The target is the regulatory protein RecX from Enterobacteriaceae.

Target sequence: MPAVPQKVMGPARIRQELNQKGISREATEKAMRECDIDWCALARDQATRKYGEPLPTVFSEKVKIQRFLLYRGYLMEDIQDIWRNFAD

Starting binder sequence: EDEIIKEAKELEDEIKSSGISGPMARFLKAILRAAINEFVEKALGEGEGEEEEEEEEEKLIKKAAKLSKAVRQELRSLIREIRKLLRDLQPPQ

Computed backbone of the complex, before any changes:
Amino acid sequence: MPAVPQKVMGPARIRQELNQKGISREATEKAMRECDIDWCALARDQATRKYGEPLPTVFSEKVKIQRFLLYRGYLMEDIQDIWRNFAD
Amino acid sequence: EDEIIKEAKELEDEIKSSGISGPMARFLKAILRAAINEFVEKALGEGEGEEEEEEEEEKLIKKAAKLSKAVRQELRSLIREIRKLLRDLQPPQ
Repeated sequence: MPAVPQKVMGPARIRQELNQKGISREATEKAMRECDIDWCALARDQATRKYGEPLPTVFSEKVKIQRFLLYRGYLMEDIQDIWRNFAD
Repeated sequence: EDEIIKEAKELEDEIKSSGISGPMARFLKAILRAAINEFVEKALGEGEGEEEEEEEEEKLIKKAAKLSKAVRQELRSLIREIRKLLRDLQPPQ
């Protein structure tokens, strides 16, 4: 029931939160290595839930979305790829 | 006490019922294991252990049960902080 619209923080924010809660960076990095989380996919999912599909491509809207995801703790390297759906 | 074991099991159950996707749920469980292991290492002076076979939450909890009461309370506090992170990662109910 609450399964789909979950708020998921990005890796930088999660690292910050865990460190503030007393968990070492080594423990956090180990967990991230073991879980192989697809941060780009999560970032895109978060953006589409807030802004809709397809994601807007107008520059001012892209900046808003990028700032939103940065605030959530996603890395720019993952954020920039949420629009690369791949006109390849 | 069994308070640490109870709290760890409650946290695992909360992760399972949260509706969080599989990768993120595995991440939270890995964080729990790593945090307990790190805390036990500091308290007992044990090194890094090989950390193979990451299905050893029960083993780590048993090690924690051997610790002094004060150290166990610190571990319990850490588990509660992880629970707070879990609540921040899921939608409010």

Every structure and outcome described here is computed, and none has been measured.

## Variant 1: P23V/I31L

P23V/I31L gives a predicted gain over the starting design, for which the model finds no reliable binding arrangement. Both edits lie in the binder's second helix. V23 rests against the target's I37, while L31 settles among the target's L18, I23 and A31. Replacing proline may steady the helix, and leucine may fit this nonpolar patch better than β-branched isoleucine, but the effects cannot be separated. This variant becomes the template, the design on which further edits are made.

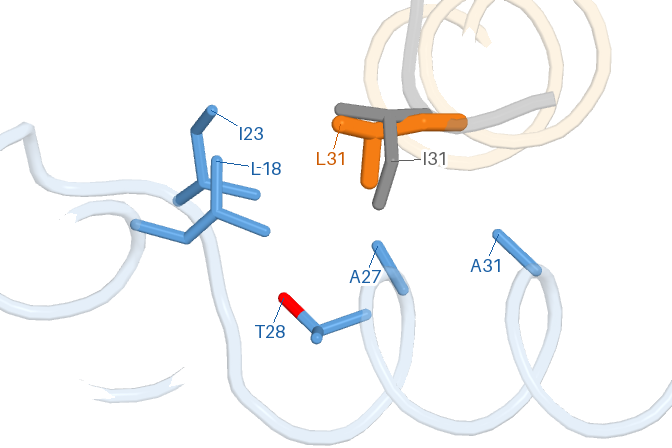
I31L beside target residues L18, I23, A27, T28 and A31, with the old side chain in gray, the new one in orange and the target's residues in blue. In every panel, a dashed line is a polar contact in that particular model; the description keeps to bonds found in a majority of the models.

## Variant 2: M24K/E54R

M24K/E54R is far less likely to bind, by the model, and the binder can no longer be placed with confidence. In the template, M24 of the second helix grazes the target's I14 and I37, while E54 of the third helix has no lasting contact. A positive charge beside those isoleucines may be costly, although E54R could also contribute. The template is unchanged.

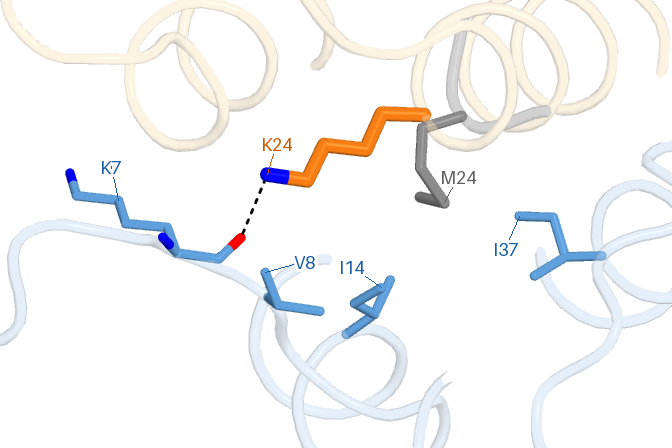
M24K with target residues K7, V8, I14 and I37.

## Variant 3: F27L/A34P/E38R

F27L/A34P/E38R brings a predicted loss, with no dependable placement, and is discarded. Each edit alters a contact of the second helix. The template's F27 lies against the target's I14, A31, M32, C35 and I37, its A34 meets the target's A27, and its E38 hydrogen-bonds to the target's S24. Leucine offers less surface than phenylalanine, proline disrupts helices, and arginine may forfeit the hydrogen bond, so any of them could be responsible.

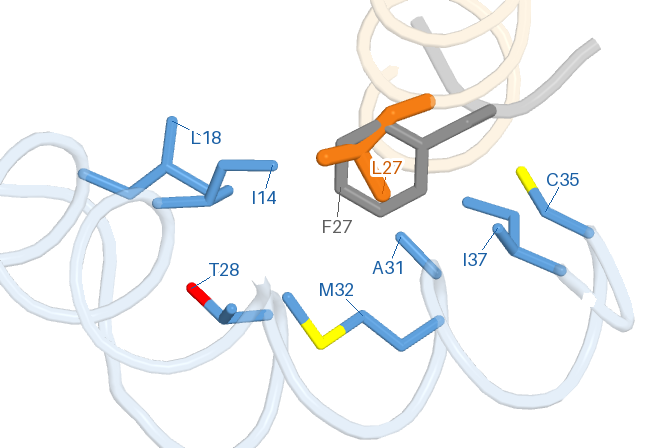
F27L among target residues I14, L18, T28, A31, M32, C35 and I37.

## Variant 4: L78N

L78N alone produces a large predicted gain and is carried forward. In the third helix, L78 leans on the target's I23, whereas asparagine only brushes the target's G22 and I23. Elsewhere, the binder's G19 backbone gains a hydrogen bond to the target's Q6, its R33 forms a salt bridge with the target's E34, and its A34 reaches the target's K30, although its F27 leaves the target's I37. The local contact does not explain the gain; a more polar residue at this edge may let the whole binder seat differently.

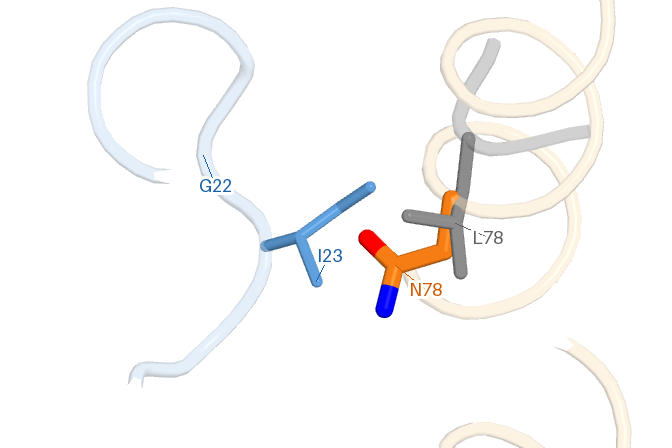
L78N next to target residues G22 and I23.

## Variant 5: I20A/F27W/A34G

For I20A/F27W/A34G, the outcome is a large predicted loss, and the model cannot settle on a complex. The template's loop residue I20 only skims the target's Q6, but its F27 sits among the target's I14, L18, A31, M32 and C35, and its A34 lies against the target's A27 and K30. Tryptophan may be too bulky for that site, while glycine removes a contact and tends to loosen helices. None of the edits is kept.

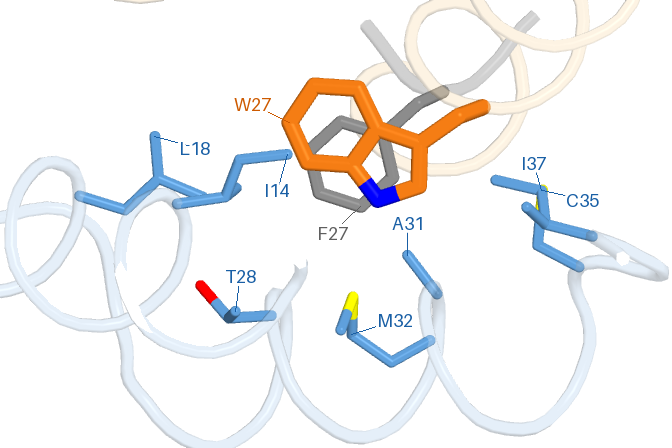
F27W among target residues I14, L18, T28, A31, M32, C35 and I37.

## Variant 6: S21V/L31Y/L89Y

With S21V/L31Y/L89Y, the binder is much less likely to bind, by the model, and its position becomes uncertain. The template's loop residue S21 contacts the target's Q6, its L31 covers the target's L18, I23, A27 and A31, and its L89, in the third helix, meets the target's M9. Both tyrosines introduce a bulky ring and a hydroxyl at nonpolar contacts, a plausible cause that this combination cannot confirm. The template stands.

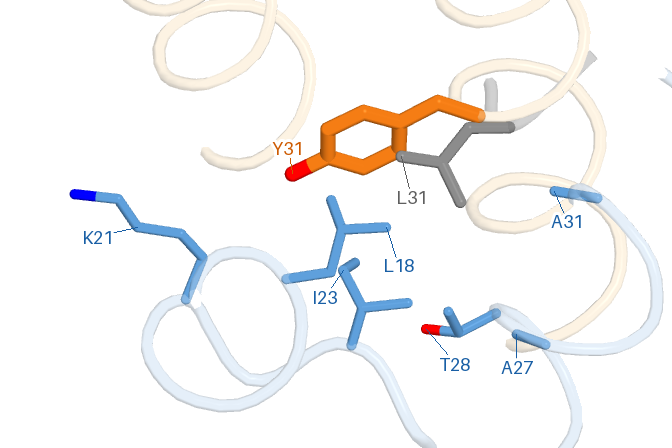
L31Y with target residues L18, K21, I23, A27, T28 and A31.

## Variant 7: I20L/E38P/K84A

I20L/E38P/K84A results in a large predicted loss and is dropped. The binder's L20 meets the target's Q6 more fully than isoleucine does, and its position 84 remains in marginal contact with the target's K21. Proline at binder position 38, however, loses the hydrogen bond to the target's S24 and probably distorts the second helix. In that helix, F27 regains the target's I37 but L31 leaves the target's I23. E38P seems the likeliest cause, even though it removes a negative charge near the target's E26.

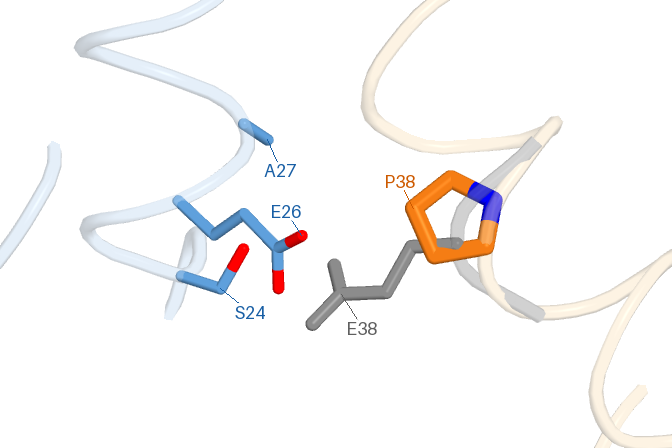
E38P near target residues S24, E26 and A27.

## Variant 8: L31H

The single edit L31H leads to a large predicted loss, leaving no trustworthy model of the complex. The template's leucine lies against the target's L18, I23, A27 and A31, all nonpolar. Histidine is rigid and polar, and its nitrogens would probably be buried without partners. The result suggests that tyrosine here also contributes to the loss in variant 6. L31 is retained.

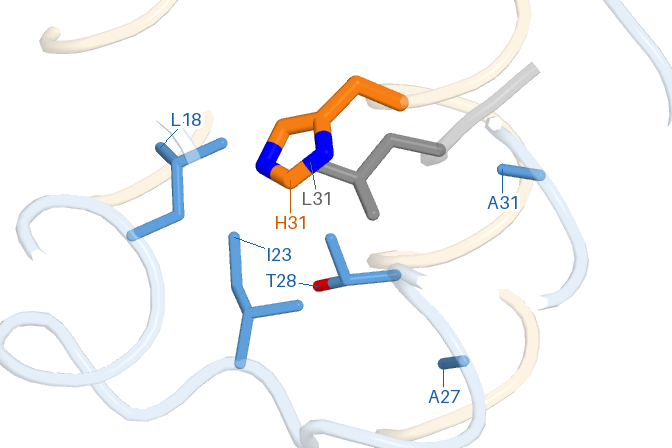
L31H beside target residues L18, I23, A27, T28 and A31.

## Variant 9: E3P/L85F

E3P/L85F is more likely to bind, by the model, and becomes the template. Position 3, in the binder's first helix, has no persistent contact before or after. In the third helix, L85 only grazes the target's M9, E17, L18 and K21, whereas F85 presses against them and reaches the target's I14. The ring probably fills space that leucine leaves open, though it is not tested alone.

The binder's D88 also takes over from its E81 in a salt bridge with the target's K21. The gain comes despite the loss of the binder's G19 hydrogen bond to the target's Q6 and its L31 contact with the target's I23.

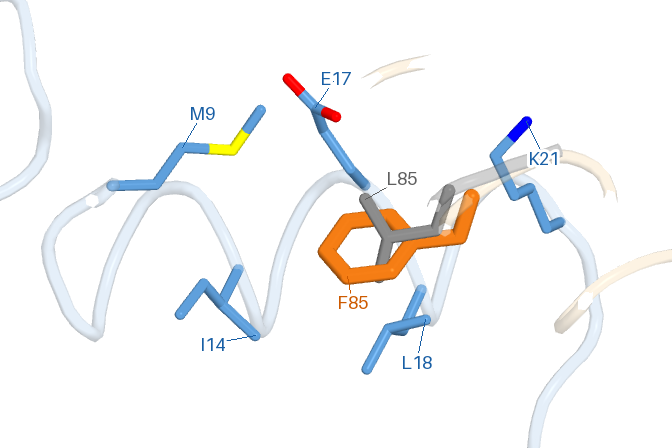
L85F with target residues M9, I14, E17, L18 and K21.

## Variant 10: D88M/P91E

D88M/P91E leaves predicted binding essentially unchanged. The template's D88 pairs with the target's K21 but also sits near the like-charged target residue E17. Methionine gives up both attraction and repulsion, lying instead against the target's M9 and E17, and these changes may cancel. Position 91, in the binder's tail, stays free of the target, while its G19 recovers the hydrogen bond to the target's Q6. The template is kept.

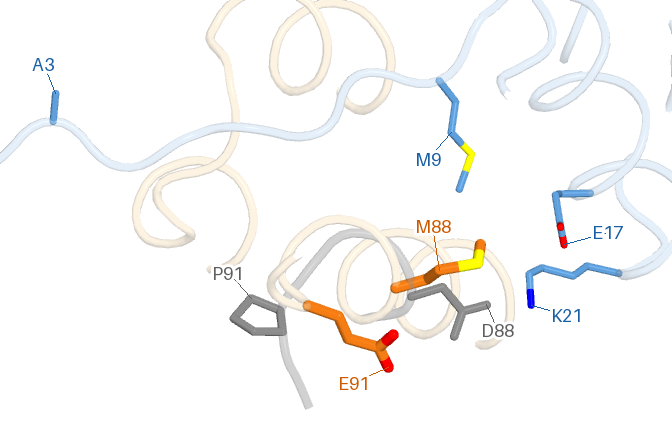
D88M/P91E with target residues A3, M9, E17 and K21.

## Variant 11: L44A/N78T/E81Q

L44A/N78T/E81Q yields neither a predicted gain nor a loss, and is not adopted. Binder position 44, in the second helix, has no stable contact. T78 touches the target's I23 more lightly than N78 does, while Q81 keeps the contact with the target's K21 and extends to its I23. The binder's G19 again bonds to the target's Q6, and its A30 meets the target's E34. This edge of the third helix appears to accept different polar side chains.

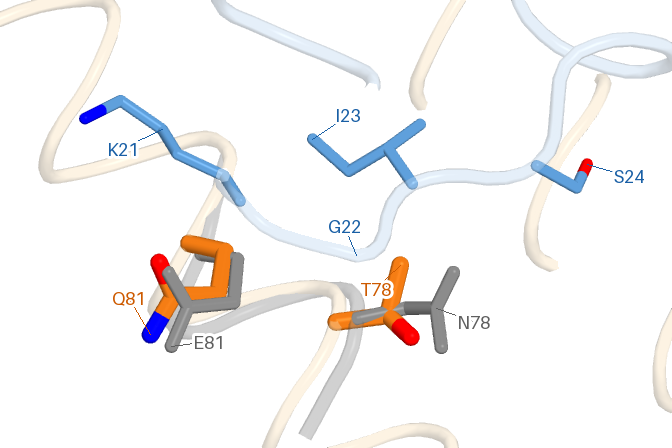
E81Q/N78T near target residues K21, G22, I23 and S24.

## Variant 12: F27S/L31Y/R33K

A large predicted loss follows F27S/L31Y/R33K, and the binder has no convincing placement. Serine removes the ring that spans the target's I14, L18, A31, M32 and C35, while tyrosine replaces the leucine against the target's L18, A27 and A31. R33K preserves the charge of a residue that only brushes the target's E34, so the damage more probably comes from the two nonpolar sites. The edits are set aside.

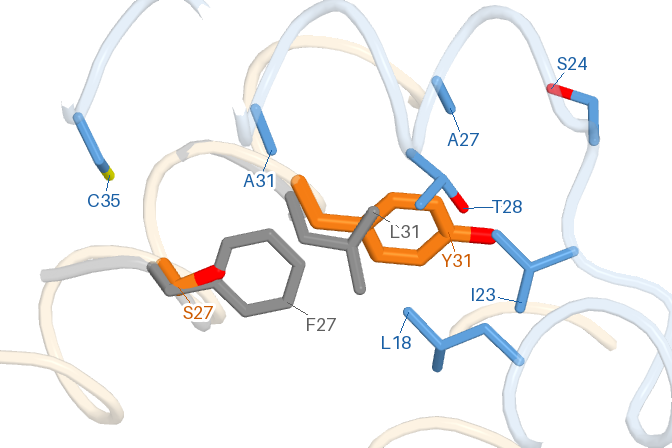
F27S/L31Y laid onto the template's pose, with target residues L18, I23, S24, A27, T28, A31 and C35.

## Variant 13: R26H/K84Y

R26H/K84Y is about as likely to bind as the template, by the model, and does not replace it. In the second helix, H26 lies closer against the target's C35 than arginine does, while Y84, like lysine, hardly reaches the target's K21. The binder's A30, E81 and P91 gain interactions with the target's E34, K21 and P5, respectively. Both edited sites seem peripheral, and added contact evidently need not improve the prediction.

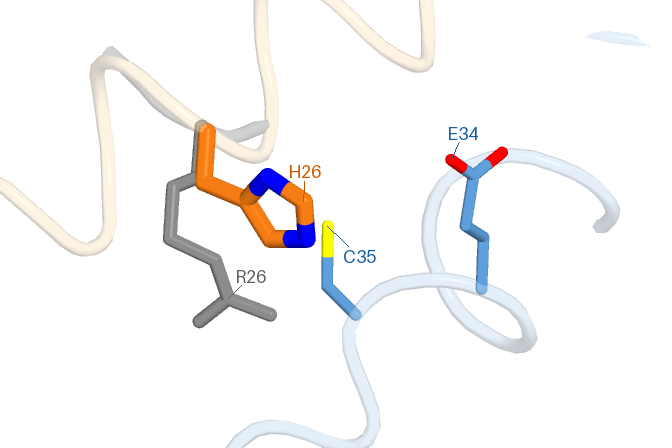
R26H beside target residues E34 and C35.

## Variant 14: M24E/A35V/P91E

M24E/A35V/P91E achieves a predicted gain, and all three edits enter the template. The binder's M24 rests on the target's V8 and I14; glutamate keeps the V8 contact and adds a hydrogen bond to the backbone of the target's M9. In the same helix, V35 lightly touches the target's I23 as well as its A27, while the binder's E91 remains unengaged. The new bond is a plausible source of the gain. Lysine, tried here in variant 2, could not similarly accept a hydrogen bond from a backbone amide.

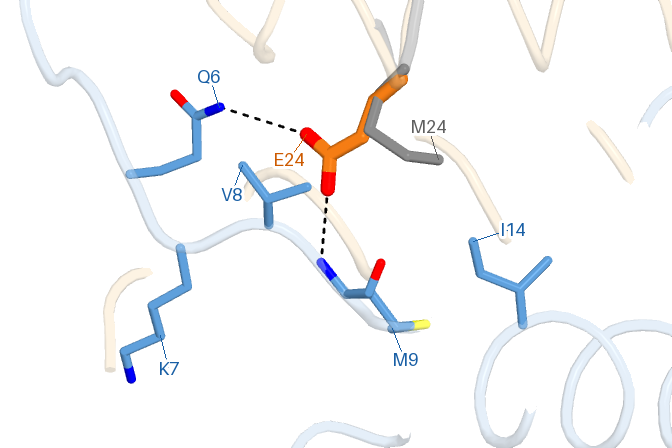
M24E with target residues Q6, K7, V8, M9 and I14.

## Variant 15: E24W/Q93D

E24W/Q93D makes the binder less likely to bind, by the model, and is not kept. W24 reaches the target's I14 and W39 but abandons its V8 and the hydrogen bond to its M9. The binder's V23 and F85 also lose the target's L42 and E17, respectively.

At the binder's C-terminus, D93 trades a backbone hydrogen bond to the target's K7 for packing against that residue and a salt bridge with the target's R72. The binder's L89 gains a backbone bond to the target's K7. Since these tail changes look favorable, the bulky tryptophan is the more probable cause.

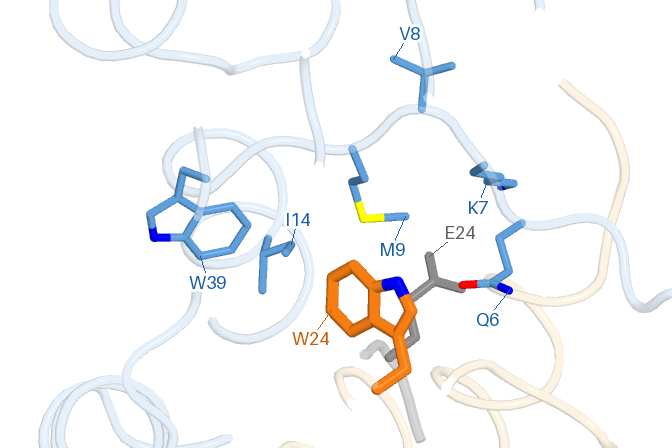
E24W with target residues Q6, K7, V8, M9, I14 and W39.

## Variant 16: E81Q/D88M/Q93D

Combining E81Q/D88M/Q93D gives a predicted gain and a new template. Q81 maintains the contact with the target's K21, and M88 again exchanges a salt bridge and a nearby like charge for packing against the target's M9 and E17. D93 now forms salt bridges with the target's K7 and R72, while the binder's E91 backbone takes over the hydrogen bond to K7. E81Q and D88M each appear earlier in variants with no net effect, which points toward the acidic tail without isolating it.

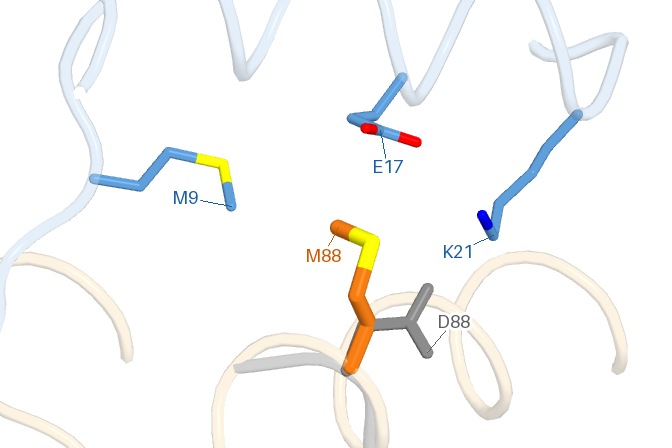
D88M beside target residues M9, E17 and K21.

## Variant 17: V23F

V23F, on its own, causes a predicted loss. The template's valine contacts the target's I37 and L42, whereas phenylalanine retains only L42. The binder's S21 also leaves the target's Q6, and its E24 and F85 both lose their interactions with the target's M9. The larger ring probably shifts the start of the second helix and disturbs neighboring contacts, so valine stays.

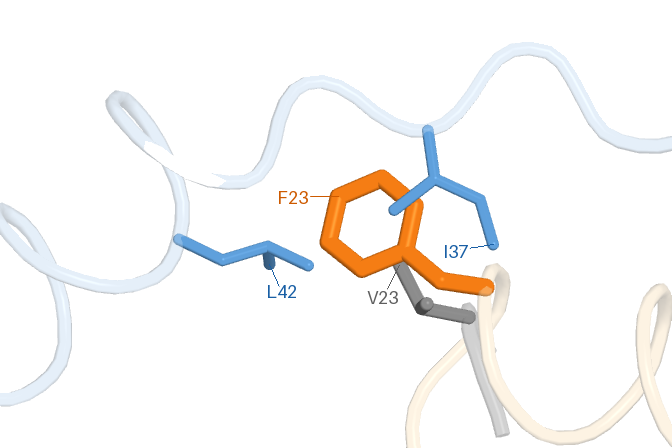
V23F with target residues I37 and L42.

## The resulting design

The best design overall is variant 16, which carries E3P/P23V/M24E/I31L/A35V/L78N/E81Q/L85F/D88M/P91E/Q93D. It shows a large predicted gain over the start, and its interface is modelled with confidence.

Final binder sequence: EDPIIKEAKELEDEIKSSGISGVEARFLKALLRAVINEFVEKALGEGEGEEEEEEEEEKLIKKAAKLSKAVRQELRSNIRQIRKFLRMLQEPD

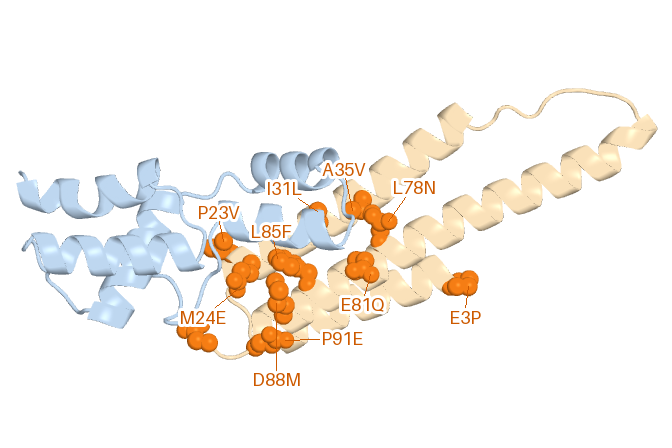
The whole final complex, with the target in pale blue, the binder in pale orange and the side chains that differ from the start as orange spheres.

## What the predictions favor

The predictions favor a nonpolar center supplied by the binder's second and third helices. F27 covers the target's I14, L18, A31, M32 and C35; L31 meets its L18, A27 and A31; and F85 spans its M9, I14, E17, L18 and K21. Compact side chains flank them, with V23 against the target's I37 and L42 and A34 against its A27 and K30. The binder's M88 and L89 extend the packing over the target's M9.

Around this center, the model prefers polar residues. The binder's E24 bonds to the backbone of the target's M9, its E38 to the target's S24, and its R33 pairs with the target's E34. Asparagine is strongly favored over leucine at binder position 78, and an acidic C-terminus complements the target's K7 and R72.

The clearest substitutions to avoid in the binder are histidine at 31 and phenylalanine at 23, each a predicted loss on its own. Evidence from combined edits also argues against replacing F27, placing tyrosine at 31 or lysine or tryptophan at 24, and introducing proline or glycine at 34 or proline at 38.